Engineer: The target is a bacterial aminoglycoside phosphotransferase: MNLGEPMAKGNTAEIYLYDNKIVKLFKEYLPGTESMNEAKKQKYAYSCGLPVPNVFEVTKIHDRQAIIMEYVKGVS

The starting nanobody, numbered sequentially, is: QVQLQESGGGLVQAGGSLRLSCAASGNPISLLTLGWYRQAPGKEREFVAAIDIDGNTKYADSVKGRFTISRDNAKNTVYLQMNSLKPEDTAVYYCASKLSDYWGQGTQVTVSS

A model of the two together, with the target as the first chain:
């Protein structure tokens, strides 16, 4: 899976636009449960009607934790 | 890494049934959007069915009412129940997480008339 260049980089993750979806790729130093914990909170917020992206998948890409989520224009 | 392994393919007469299984490892299937795709000889791979992380299902029009996708989170396995099979259903069936680009090896389904 070739993600190309990140659209954003931070201390904990890199953000990619891939196939019209957002891929959040977590840094390797983070605990192995980090993506699952973040996705759980985000899915809960989404279910409550908050304006956050829907989570489509919590997976691993190149052995790194990743969240694949809705691309909502204007959200970063 | 996520790994997917299909099983349950075979030869069946038209009107018959088969159940395909897709065992996953390296990630809980409750966190994956998993689907079934098929490719007949000389044709492009086509979507068959999918189940998202919320448990919502989608089907290709050609299989609606005949095929059912389901999952068993405890066994980390996704199923495709195929009923009322037709010769046109003959293909290699793949289990996949299309979003993260993980694919199984495929399992052959052959429906004889």
């Amino acid at each position: 899976m070739n993600l190309g260049e990140p659209m954003a980089k931070g201390n904990t993750a890199e953000i990619y636009l891939y196939d019209n979806k957002i891929v959040k790729l977590f840094k390797e130093y983070l605990p192995g449960t980090e993506s699952m914990n973040e996705a759980k909170k985000q899915k809960y917020a989404y279910s409550c009607g908050l304006p956050v992206p829907n989570v489509f998948e919590v997976t691993k890409i190149h052995d790194r934790q990743a969240i694949i989520m809705e691309y909502v224009k204007g959200v970063s | 890494q996520v790994q997917l392994q299909e099983s349950g393919g075979g030869l069946v007469q038209a009107g018959g049934s088969l159940r395909l299984s897709c065992a996953a490892s390296g990630n809980p299937i409750s966190l994956l959007t998993l689907g079934w795709y098929r490719q007949a000889p000389g044709k492009e791979r086509e979507f068959v069915a999918a189940i998202d992380i919320d448990g919502n299902t989608k089907y290709a029009d050609s299989v609606k009412g005949r095929f059912t996708i389901s999952r068993d989170n405890a066994k980390n396995t996704v199923y495709l129940q195929m009923n009322s099979l037709k010769p046109e259903d003959t293909a290699v069936y793949y289990c996949a997480s299309k979003l993260s680009d993980y694919w199984g090896q495929g399992t052959q389904v052959t429906v004889s008339s």

Analyst: All structures and binding effects here are computed predictions, not measurements.

Engineer: What does G26E/L32S/S97N do?

Analyst: Computed binding goes down sharply, and the variant has no reliable pose. In the parent sequence, G26 hydrogen-bonds through its backbone to target K60, L32 rests against target E57 and T59, and S97 hydrogen-bonds to that same E57. Any of the mutations could be responsible.

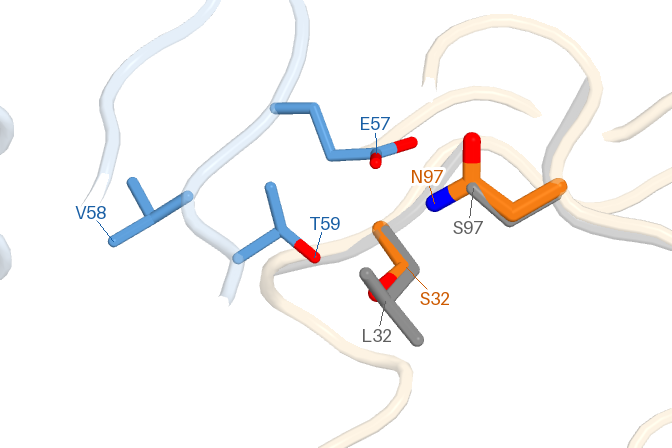
L32S and S97N overlaid on the earlier pose near target E57, V58 and T59, with old side chains gray, new ones orange and target residues blue. Dashes in these pictures mark polar contacts in a single prediction; only those that persist from model to model count as bonds in the text.

Engineer: And L31F/L99Y/S100E?

Analyst: Predicted affinity decreases steeply, with no dependable placement. L31 was touching target M36 and V58, L99 lay against target K21, F56, E57 and I68, and S100 hydrogen-bonded to target E57 and T59. A glutamate beside E57 might be repelled, but its effect is not isolated.

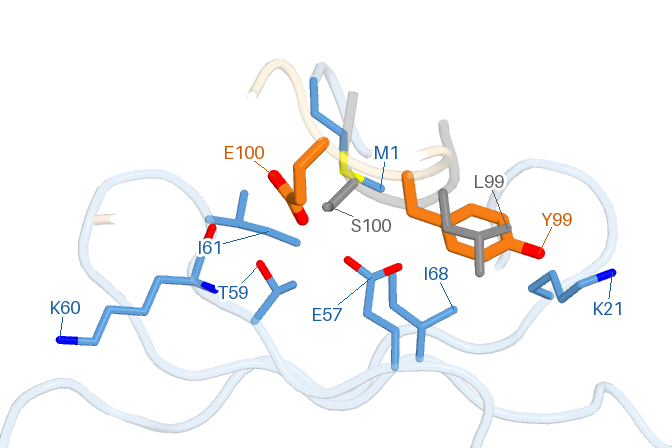
L99Y and S100E with target K21, E57, T59 and I68.

Engineer: What about L32F alone?

Analyst: It is predicted to be very damaging, leaving the pose uncertain. The CDR1 leucine fits against the target strand at E57 and T59, where a rigid ring may lack room.

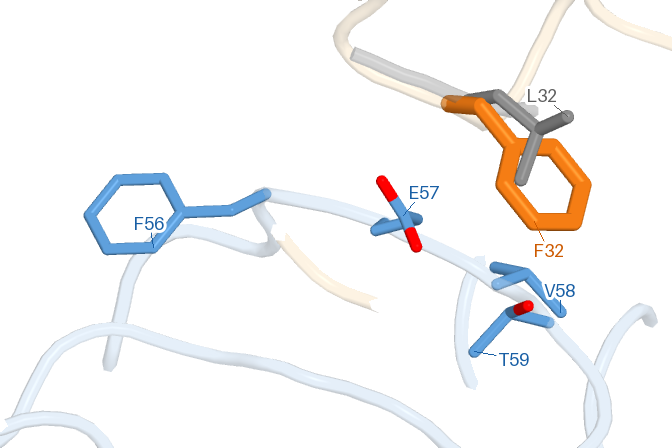
L32F overlaid on the earlier pose, beside target E57 and T59.

Engineer: How does S100V fare, in CDR3?

Analyst: Computed binding goes far down, and no convincing complex emerges. Valine lacks the hydroxyl that serine offers to target E57 and T59, which probably matters in this loop arrangement.

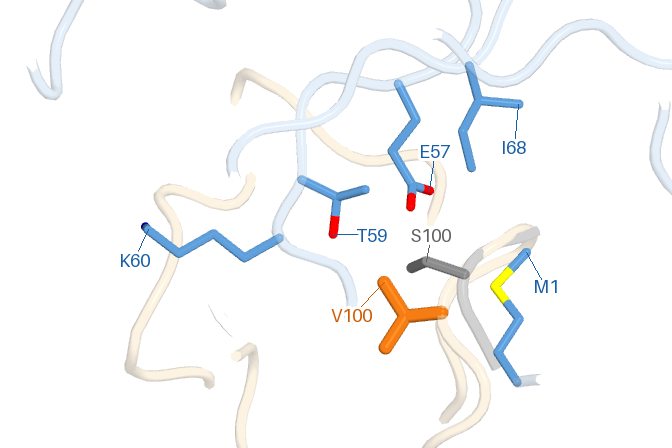
S100V superimposed on the earlier pose, near target E57 and T59.

Engineer: What happens with L31W?

Analyst: Predicted affinity increases, making this the parent sequence. Tryptophan keeps leucine's contacts with target M36 and V58, including the backbone hydrogen bond to V58, and also reaches target A39, K40 and V55. Binder P28 now meets M36 too. The broad indole seems to fill the space between helix and strand better.

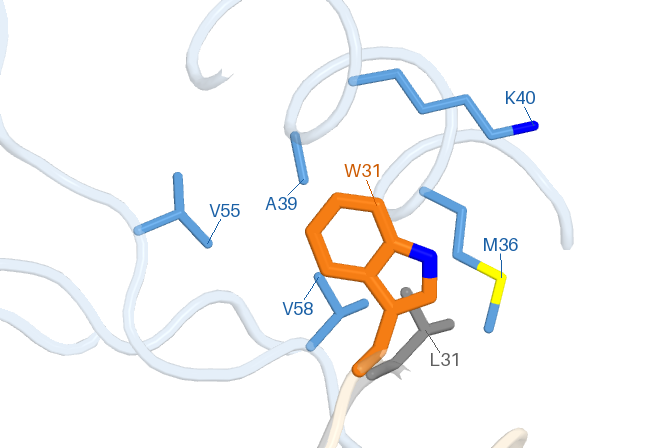
L31W among target M36, A39, K40, V55 and V58.

Engineer: And D101M?

Analyst: It is predicted to be severely damaging, with no trustworthy pose. D101 only grazes target M1, so the contacts do not explain the loss.

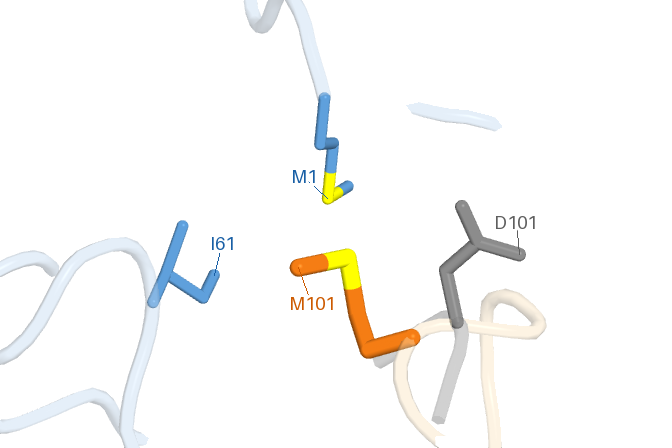
D101M near target M1 and I61.

Engineer: What comes of W31S/L99W/S100Q?

Analyst: Computed binding goes down heavily, and the placement is unresolved. Serine cannot cover the target helix as W31 does. The variant also enlarges L99, next to target K21 and E57, and replaces the hydrogen-bonding S100, so the causes cannot be separated.

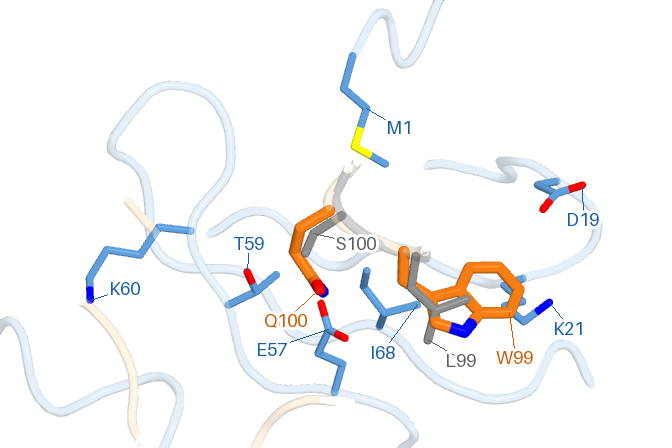
L99W and S100Q on the earlier pose, with target K21, E57 and T59.

Engineer: How about G26L/P28L/S100D?

Analyst: Predicted affinity decreases greatly, without a credible pose. G26 was bonded to target K60, and P28 touched target M36. Replacing glycine and proline could reshape CDR1, while aspartate puts negative charge near target E57; either might contribute.

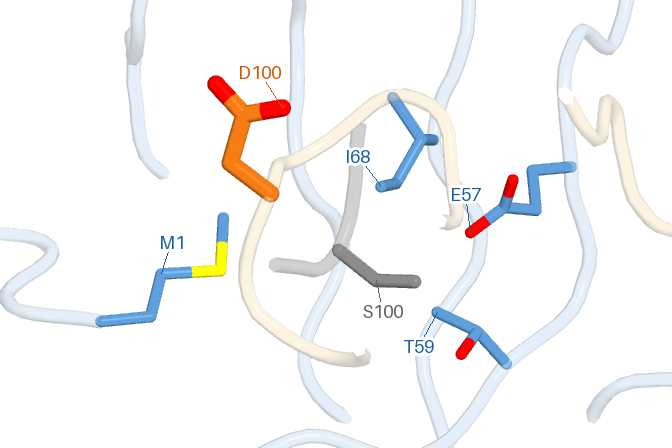
S100D overlaid on the earlier pose, near target E57 and T59.

Engineer: What does K98I/D101F give?

Analyst: Computed binding goes down. F101 settles against target M1 and Y18, but position 98 has no stable contact before or after. Binder Q1, W31 and L99 gain contacts with target D63, K43 and I68 respectively, while G26 loses its bond to target K60. Added contacts evidently do not guarantee a better prediction.

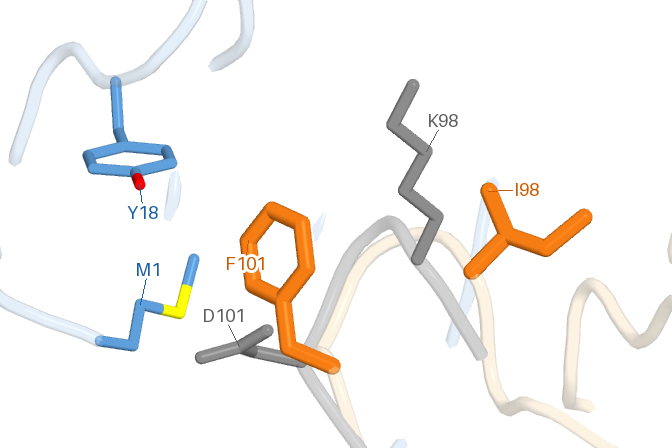
D101F and K98I, with target M1 and Y18.

Engineer: And S100F?

Analyst: It is predicted to be highly damaging, with no settled pose. Like valine, phenylalanine cannot replace serine's hydrogen bonds to target E57 and T59, and its bulk may crowd the strand.

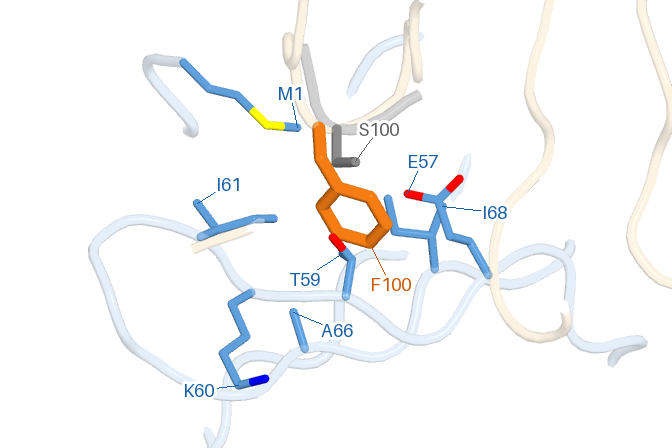
S100F superimposed on the earlier pose, beside target E57, T59 and I68.

Engineer: What about G26Y/I29V/D101F?

Analyst: This variant is predicted to be advantageous and becomes the parent sequence. F101 again lies against target M1 and Y18, plausible partners for an aromatic ring. Y26 preserves the backbone bond to target K60, binder N27 adds a hydrogen bond to that lysine, and position 29 still has no lasting contact. Since D101F also appears in a variant that falls behind, it cannot take the credit alone.

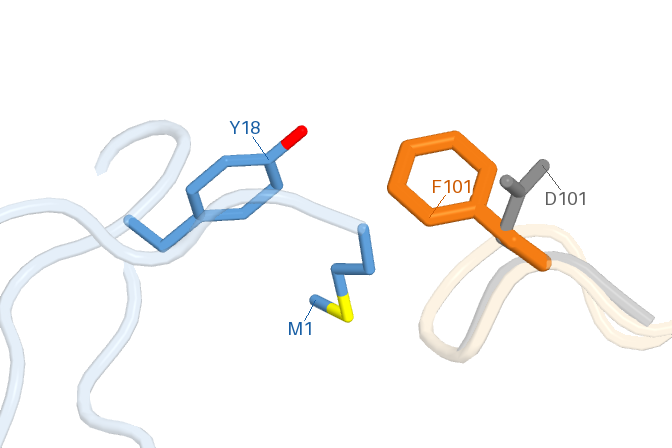
D101F beside target M1 and Y18.

Engineer: How does P28K/Y102N do?

Analyst: Predicted affinity decreases markedly, and the pose is undetermined. P28 was against target M36, while Y102 leaned on target K60 and hydrogen-bonded to its backbone. Losing either proline's rigidity or tyrosine's ring could be the cause.

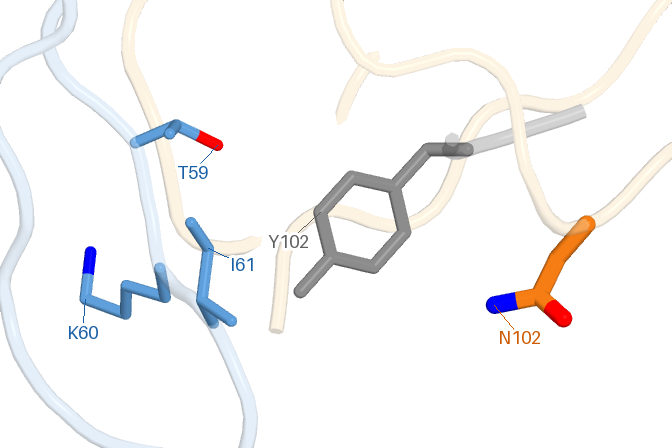
Y102N overlaid on the earlier pose, near target T59, K60 and I61.

Engineer: And K98I/S100K?

Analyst: Computed binding goes up, and both mutations enter the parent sequence. CDR3 appears to rearrange. Position 98, previously unengaged, now sits against target K21, F56, E57 and I68, the patch L99 originally held, and bonds to E57 through its backbone. L99 reaches target Y18, while K100 gives up serine's hydrogen bonds and has no persistent partner.

W31 also gains contact with target K43 and V55, although Y26 and N27 lose their bonds to target K60 and P28 eases away from target M36. I98 made no such contacts while S100 was present in an earlier parent, so the mutations may cooperate. The serine seems necessary only in the old arrangement.

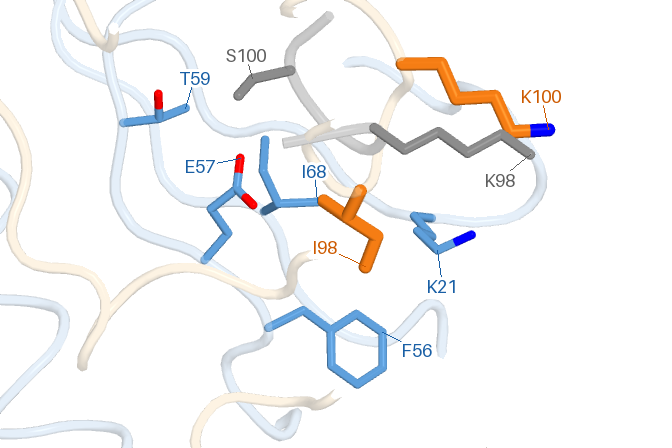
K98I and S100K with target K21, F56, E57, T59 and I68.

Engineer: What does P28I/I98A do?

Analyst: It is predicted to be strongly damaging. A98 keeps the backbone bond to target E57 but loses isoleucine's side-chain packing. Position 28 goes from brushing target M36 to no steady contact, W31 loses target V55, and Y26 picks up target T59. Emptying the patch at 98 is the likelier cause, though it is not isolated.

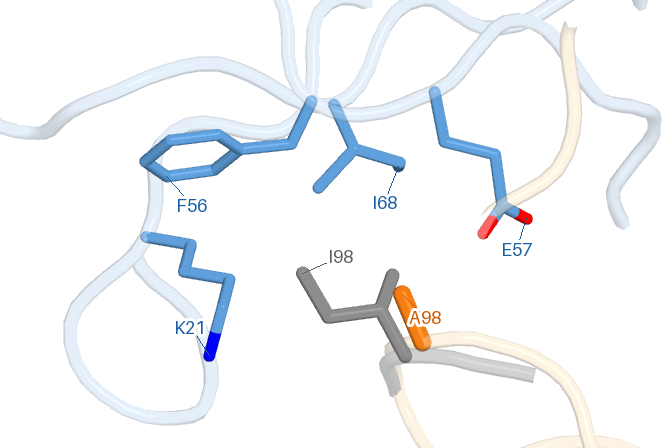
I98A facing target K21, F56, E57 and I68.

Engineer: What about L99I?

Analyst: Predicted affinity decreases. Isoleucine touches target Y18 and I68 just as leucine does, but I98 loses its backbone bond to target E57, and W31 loses target K43 and V55. Branching closer to the backbone may shift the loop and tilt the binder.

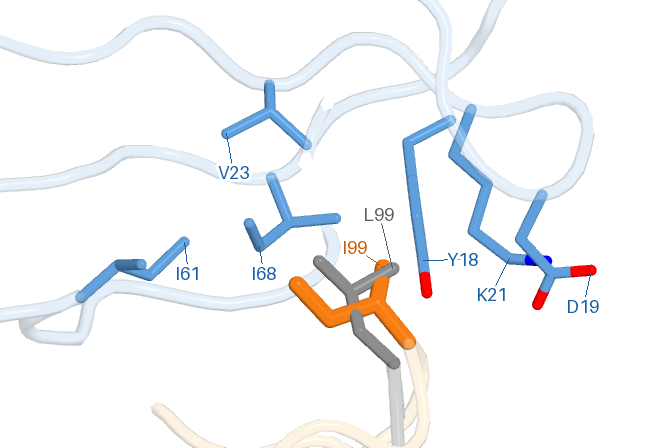
L99I near target Y18 and I68.

Engineer: And L99F/F101G/Y102N?

Analyst: Computed binding goes down a long way. F99 leaves target I68 for target M1, L3, Y18 and I61, the surface F101 was covering, while G101 only skims M1. N102 loses tyrosine's contact with M1 and its bond to the target K60 backbone. New hydrogen bonds from binder Q1 to target H62 and binder S97 to target E57 apparently cannot compensate for one ring standing in for several side chains.

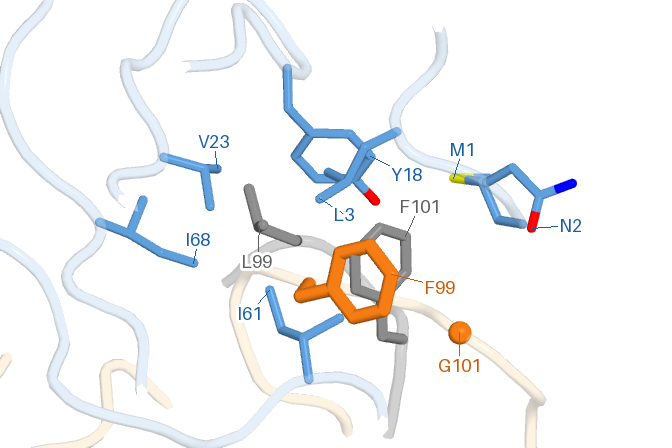
L99F and F101G with target M1, L3, Y18, I61 and I68.

Engineer: How does Y102F fare?

Analyst: It is predicted to be tolerated, with essentially no change, and the parent sequence stays. The ring still meets target M1, the hydrogen bond to target K60 disappears, and binder N27 gains one to target T59. The hydroxyl therefore looks dispensable.

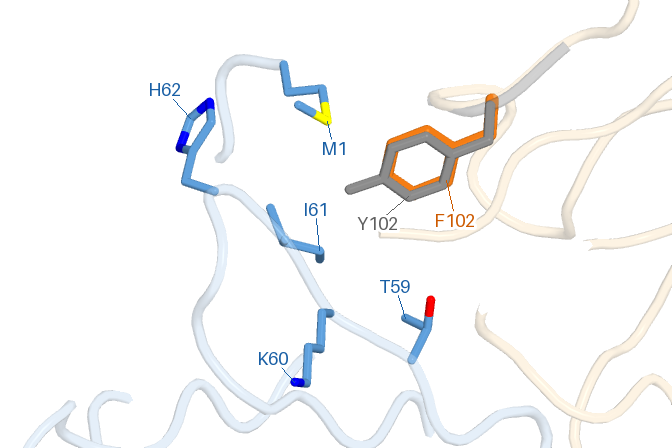
Y102F near target M1, T59 and K60.

Engineer: Which design is best overall?

Analyst: The one carrying G26Y/I29V/L31W/K98I/S100K/D101F, with a confidently modelled interface and predicted binding far above the start: QVQLQESGGGLVQAGGSLRLSCAASYNPVSWLTLGWYRQAPGKEREFVAAIDIDGNTKYADSVKGRFTISRDNAKNTVYLQMNSLKPEDTAVYYCASILKFYWGQGTQVTVSS

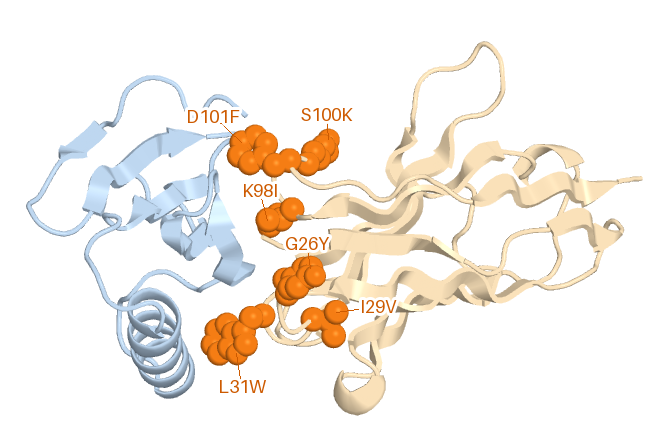
The final complex, with the target pale blue, the binder pale orange and side chains changed from the start as orange spheres.

Engineer: What does this target want from a binder?

Analyst: The predictions favor hydrophobic packing on both sides of the target's F56 to K60 strand, with hydrogen bonds along it from binder N27, W31, T33 and I98. On the helix side, they favor tryptophan at binder position 31, spanning target M36, A39, K40, K43, V55 and V58. Binder I53 packs nearby and D54 forms a salt bridge with target K43, though neither is varied.

In CDR3, they favor isoleucine at 98 against target K21, F56, E57 and I68, accompanied by K100; leucine at 99 against target Y18 and I68; phenylalanine at 101 over target M1, L3, Y18 and I61; and tyrosine or phenylalanine at 102.

They disfavor phenylalanine at 32, isoleucine at 99, methionine at 101, and valine or phenylalanine at 100 in the original loop. Variants that shrink 31, 98, 101 or 102, replace P28 or put an acid at 100 also have much lower predicted affinity, although those mutations only appear in combination.